The target was an acyl carrier protein from Rhodobacterales.

Target sequence: MPNDLIHHALTSEIAARRPDIDAAALRDPAATLNDLGIDSLMVVDLIMEFAERYGADLETVLDGVEPPQSLADFTALLSTFQQKAA

Starting minibinder sequence: SSEESDDERKKKRKRRAKRAAEFFGAFILDEIRENSPELADAYDKLMNAGDDEIPEALDEFLSLLRKFLRKERKKQ

Backbone model:
Amino acid sequence: MPNDLIHHALTSEIAARRPDIDAAALRDPAATLNDLGIDSLMVVDLIMEFAERYGADLETVLDGVEPPQSLADFTALLSTFQQKAA
Amino acid sequence: SSEESDDERKKKRKRRAKRAAEFFGAFILDEIRENSPELADAYDKLMNAGDDEIPEALDEFLSLLRKFLRKERKKQ
Repeated sequence: MPNDLIHHALTSEIAARRPDIDAAALRDPAATLNDLGIDSLMVVDLIMEFAERYGADLETVLDGVEPPQSLADFTALLSTFQQKAA
Repeated sequence: SSEESDDERKKKRKRRAKRAAEFFGAFILDEIRENSPELADAYDKLMNAGDDEIPEALDEFLSLLRKFLRKERKKQ
């Protein structure tokens, strides 16, 4: 599934920034960002990283979007970055 | 798009830029205001910018946001 590749890319970037977070916890897509200890600044940093990576226009991909709460929500948001850029 | 006027293009970009800033503000506005007066000012200027000011105000906000995030990462 396309979301599996994006989920892997997202959790790889989280692990690079927060090696203290348990890798097993990152594999659960239902895990909430708050429970993982992923703060709002890190979410914004990751959004800007993936927008650049996928060539997404932030104004377009964030129009009407609510902040993600779980890894699954975050993965779903990031997959729209890739789809709209194509 | 070929029939879109310059005025309509500016209004569309204004709406998109402010929505993007509102998204970031929903996450980090309190953190910004506590720790970076410069970024908070850039956010406020973007939210109050006229159509001619928006491209530069957005660029300034995003540039300062990247700088702020880099500094916050080094603190941790």

All structures and all changes in binding described here were computational predictions, unconfirmed by measurement.

The first design carried F24→H in binder helix 1 and was predicted to bind far more weakly than the starting sequence. F24 had sat among the target's V44, I47, M48, L58 and L62, whereas the histidine variant could not be placed reliably. A smaller, polar ring was probably a poor match for such a hydrophobic patch.

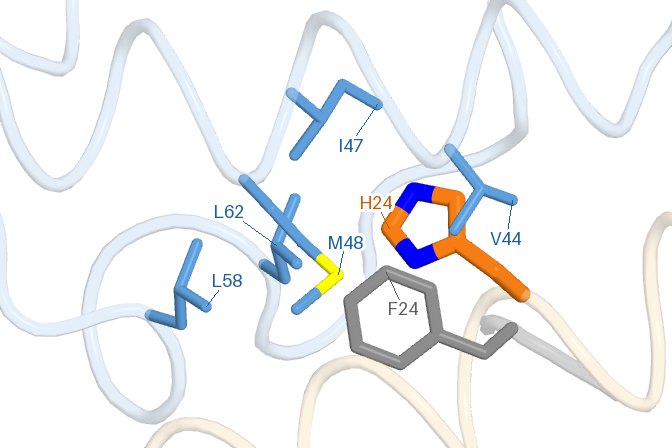
F24→H beside target V44, I47, M48, L58 and L62, with the old side chain gray, the new one orange and target residues blue. In every panel, a dashed line is a polar contact in that particular model; the text follows the consensus of the predictions, so the two can differ.

In simulations, the R16→F variant in helix 1 was predicted to bind less favorably than the working design, still the starting sequence. R16 had rested against target E59, and the variant's binding position was uncertain. Phenylalanine may have suited that acidic neighbor less well than a flexible, positive side chain.

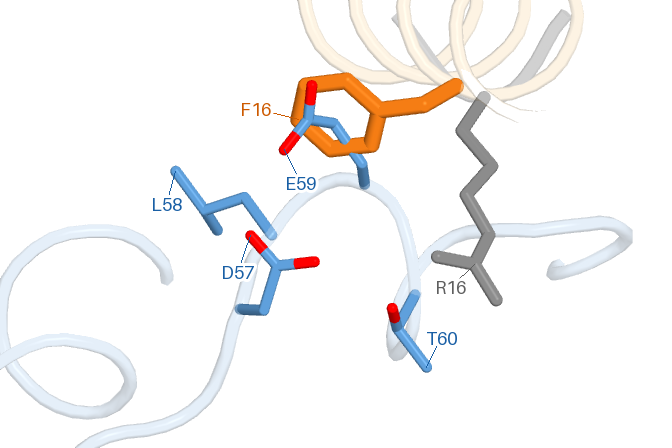
R16→F overlaid on the earlier design's pose, near target D57, L58, E59 and T60.

For L58→N in binder helix 3, the model expected binding to rise. The leucine had only grazed target E59, while asparagine formed a hydrogen bond to it. An amide donor plausibly made better use of the carboxylate than a hydrocarbon could. This became the working design.

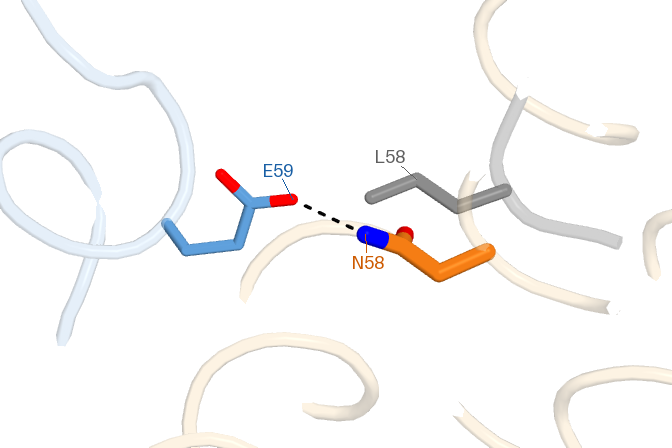
Binder L58→N next to target E59.

The model indicated that A20→P in helix 1 left the interface about as strong. Alanine had touched target L62, and proline met target L58 and E59 instead. Binder R19 also traded its salt bridge with target D63 for hydrogen bonds to the backbone of target L62 and V65. These exchanges may have balanced out, and the substitution was not kept.

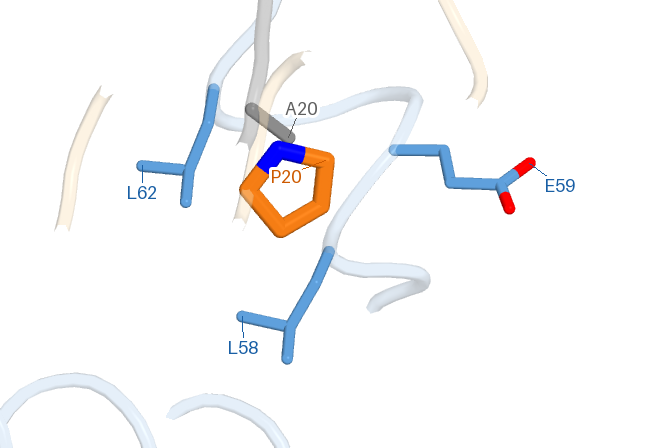
A20→P with target L58, E59 and L62.

The predicted verdict on L62→A in binder helix 3 was reduced binding. Leucine had brushed target L58 and E59, alanine barely reached target M48, and binder A20 gained contact with target E59. Such light contacts did not explain the decline, though the leucine's bulk may have supported the surrounding interface. Leucine was retained.

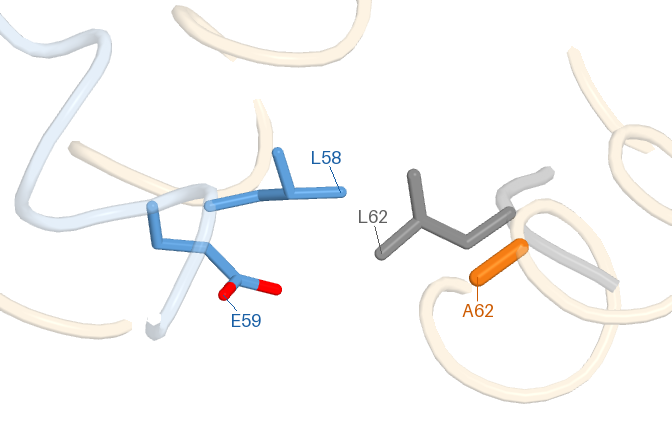
Binder L62→A near target L58 and E59.

F23→G in helix 1 was expected to make a looser binder than the working design. F23 had lain against target I47 and L62 and the loop residues V65, E66, P67 and P68. With glycine, no dependable pose emerged. Losing the ring presumably emptied this largely nonpolar site, and glycine may also have loosened the helix.

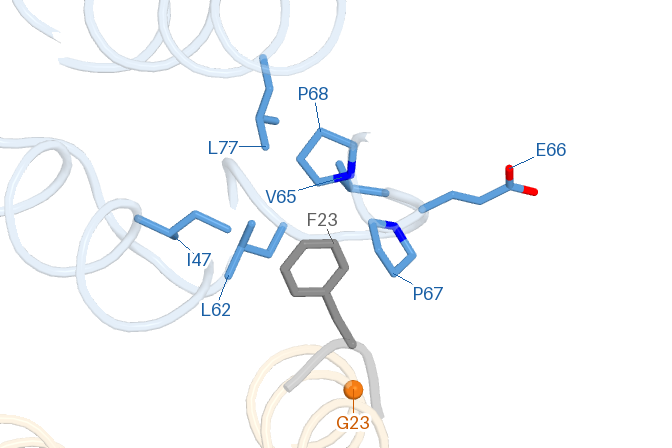
F23→G with target I47, L62, V65, E66, P67, P68 and L77.

Set against the working design, the R66→K variant in helix 3 was predicted to bind about the same. Both side chains leaned on target M48, suggesting that either long, flexible, positive residue could fill the role. Arginine was retained.

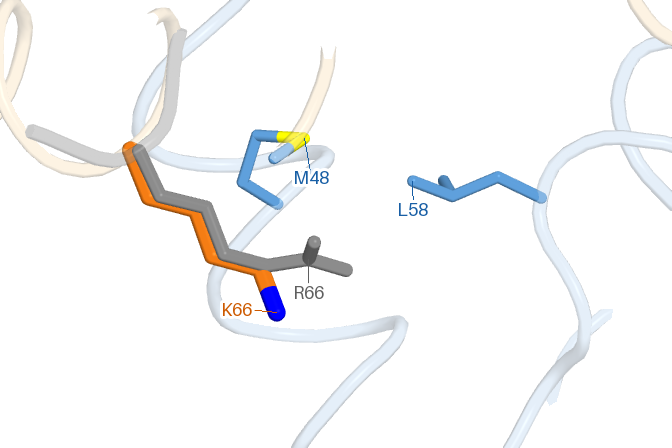
R66→K near target M48 and L58.

In the simulated complex, the R19→G variant in helix 1 was computed to bind about as favorably as the working design. The salt bridge to target D63 disappeared, as did binder R16's contact with target E59, while the glycine backbone hydrogen-bonded to E59. The bridge therefore seemed dispensable, as it had with A20→P. The working design was unchanged.

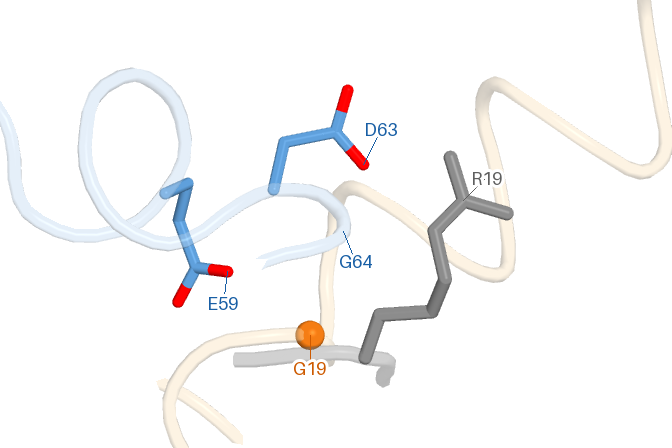
R19→G with target E59, D63 and G64.

For R73→Y in helix 3, binding was expected to hold roughly steady. Arginine had formed a salt bridge with target D45 but sat near the like-charged target R17. Tyrosine touched target L41, M42 and D45 and hydrogen-bonded to D39 and the M42 backbone, while binder E72 lost contact with target L41. The new contacts and the removed repulsion apparently only offset the losses, and tyrosine was not adopted.

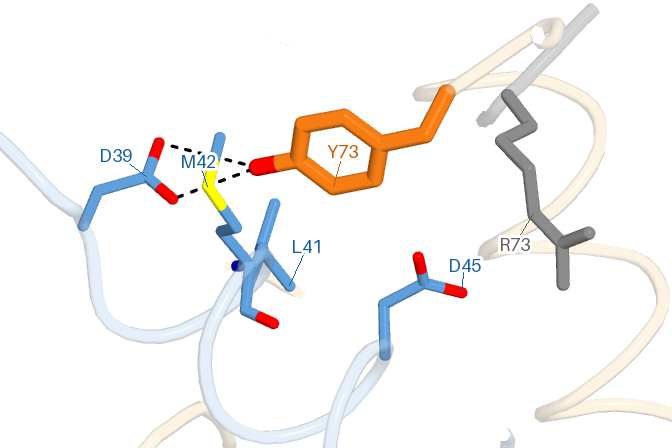
R73→Y beside target D39, L41, M42 and D45.

According to the model, R73→K left the interface essentially intact. Lysine lay against target D45 and preserved both the salt bridge to it and the nearness to target R17. The electrostatic compromise thus looked much the same, and R73 stayed.

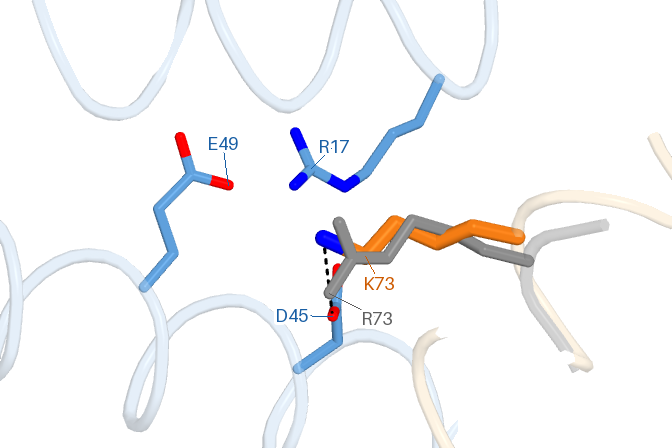
R73→K with target R17, D45 and E49.

The computed verdict on N58→V in the binder was reduced binding. Asparagine's hydrogen bond to target E59 gave way to a glancing touch. Like the original leucine, valine had no side-chain donor for the carboxylate, which probably accounted for the drop. It was discarded.

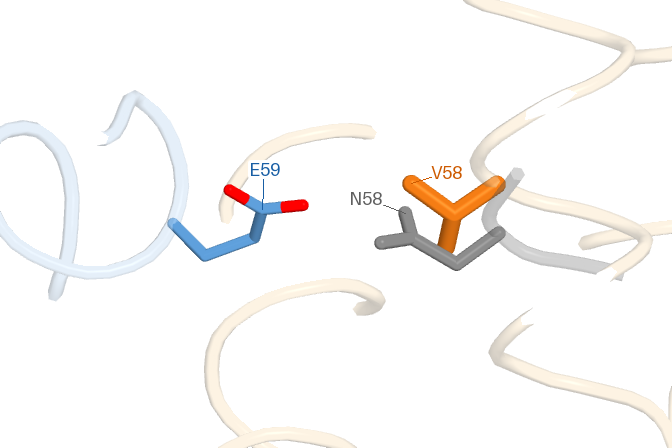
Binder N58→V next to target E59.

R66→F was predicted to make the binder far looser than the working design. Arginine had rested on target M48, but the phenylalanine variant found no trustworthy pose. Since lysine had been tolerated, the position seemed to need flexibility, positive charge or both, perhaps because the acidic target residues E49 and E52 lay nearby.

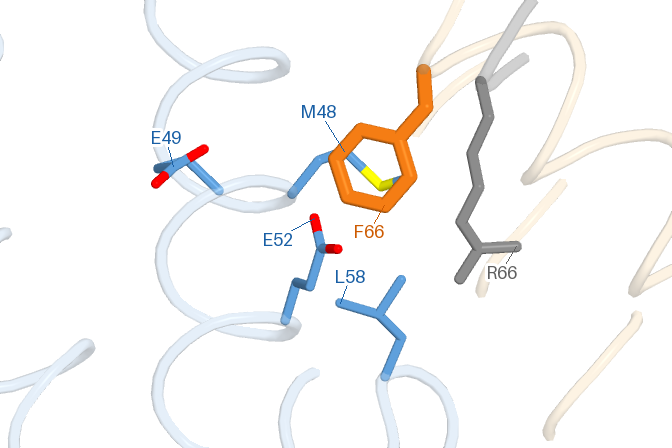
R66→F near target M48, E49, E52 and L58.

Compared with the working design, the binder's N58→Y variant was predicted to bind more tightly. Tyrosine kept a hydrogen bond to target E59 and also nestled against it, and binder A20 gained contact with the same glutamate. Across leucine, asparagine, valine and tyrosine, a donor appeared to help, and a donor with a broad contact surface seemed to help more. This became the working design.

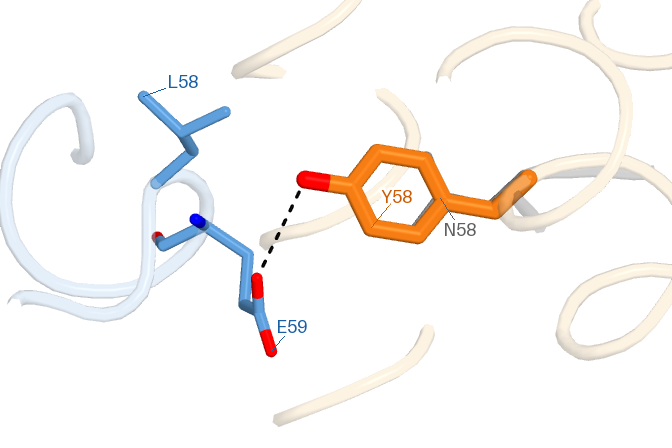
Binder N58→Y with target L58 and E59.

In simulations, the R13→H variant in helix 1 was predicted to bind about as favorably as the working design. R13 had formed a salt bridge with target E59 in the starting complex, but by now neither it nor histidine made a lasting target contact. Binder E72 lost its contact with target L41 at no evident cost. The substitution was set aside.

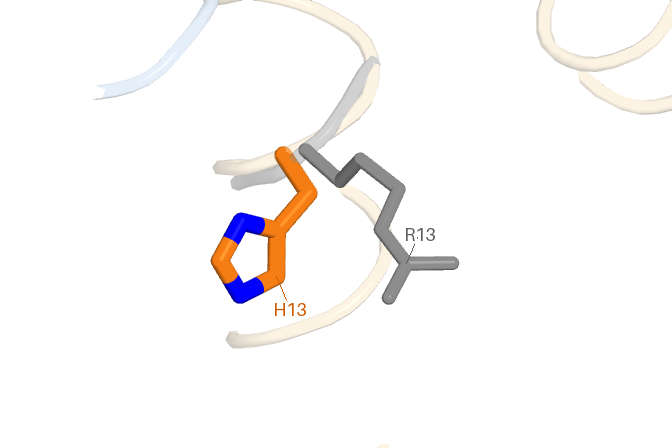
R13→H, with no target residue close enough to be drawn.

For N48→D in binder helix 2, the model expected binding to remain about level. Neither residue engaged the target consistently, so the added negative charge was probably too remote to matter. Asparagine was retained.

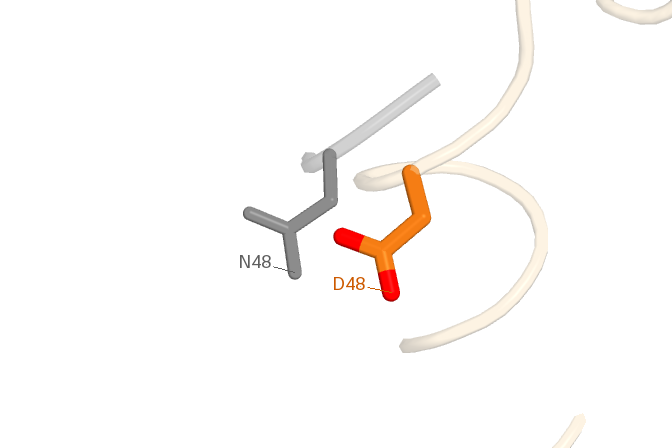
Binder N48→D, with no target residue within drawing range.

The model indicated that F27→M in helix 1 greatly strengthened the interface. Phenylalanine had contacted target S40, V43, V44, P67 and P68. Methionine kept all but P68 and made a backbone hydrogen bond with S40, a bond present in the starting complex but absent from the working design. Binder F23 also regained contact with target E66. The flexible chain may have let the helix settle better than the rigid ring did, although the contacts alone hardly explained so large a gain. The substitution was kept.

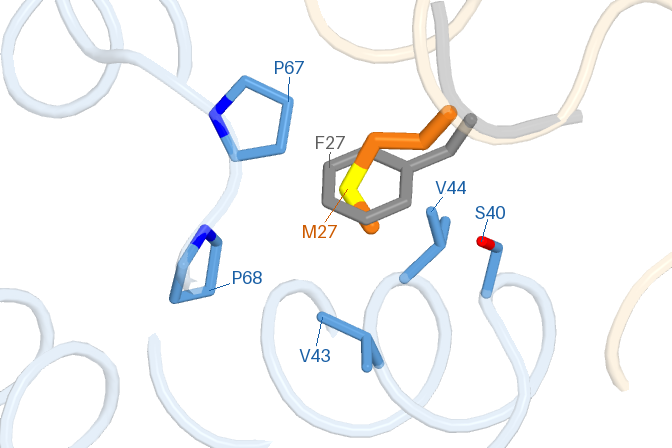
F27→M with target S40, V43, V44, P67 and P68.

That design was the best overall. It differed from the start by F27→M/L58→Y and was predicted to bind far better, with a confidently modelled interface.

Final sequence: SSEESDDERKKKRKRRAKRAAEFFGAMILDEIRENSPELADAYDKLMNAGDDEIPEAYDEFLSLLRKFLRKERKKQ

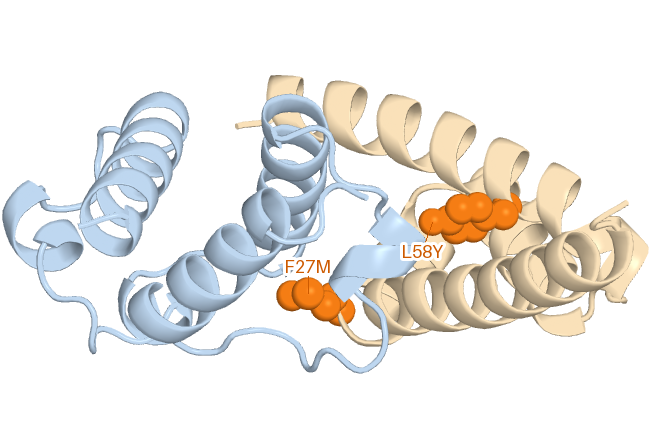
The final complex, with the target pale blue, the binder pale orange and the side chains that differ from the start as orange spheres.

The predictions favored a hydrophobic center on binder helix 1: F24 against target V44, M48, L58 and L62, F23 against target I47, L62 and the V65–P67 loop, and a flexible methionine at 27 beside target S40, V43, V44 and P67. On binder helix 3, they favored a hydrogen-bond donor at 58 facing target E59, with tyrosine the best tried, leucine over alanine at 62, and arginine or lysine at 66 beside target M48. Binder I28, L65, F68 and L69 added nonpolar contact along the target's L41–M48 helix, but were never varied.

The predictions argued against histidine at binder position 24, glycine at 23, purely aliphatic residues at 58, and phenylalanine in place of the arginines at 16 and 66. Binder positions 13, 19, 20, 48 and 73 tolerated the substitutions tried, with no clear gain in predicted binding.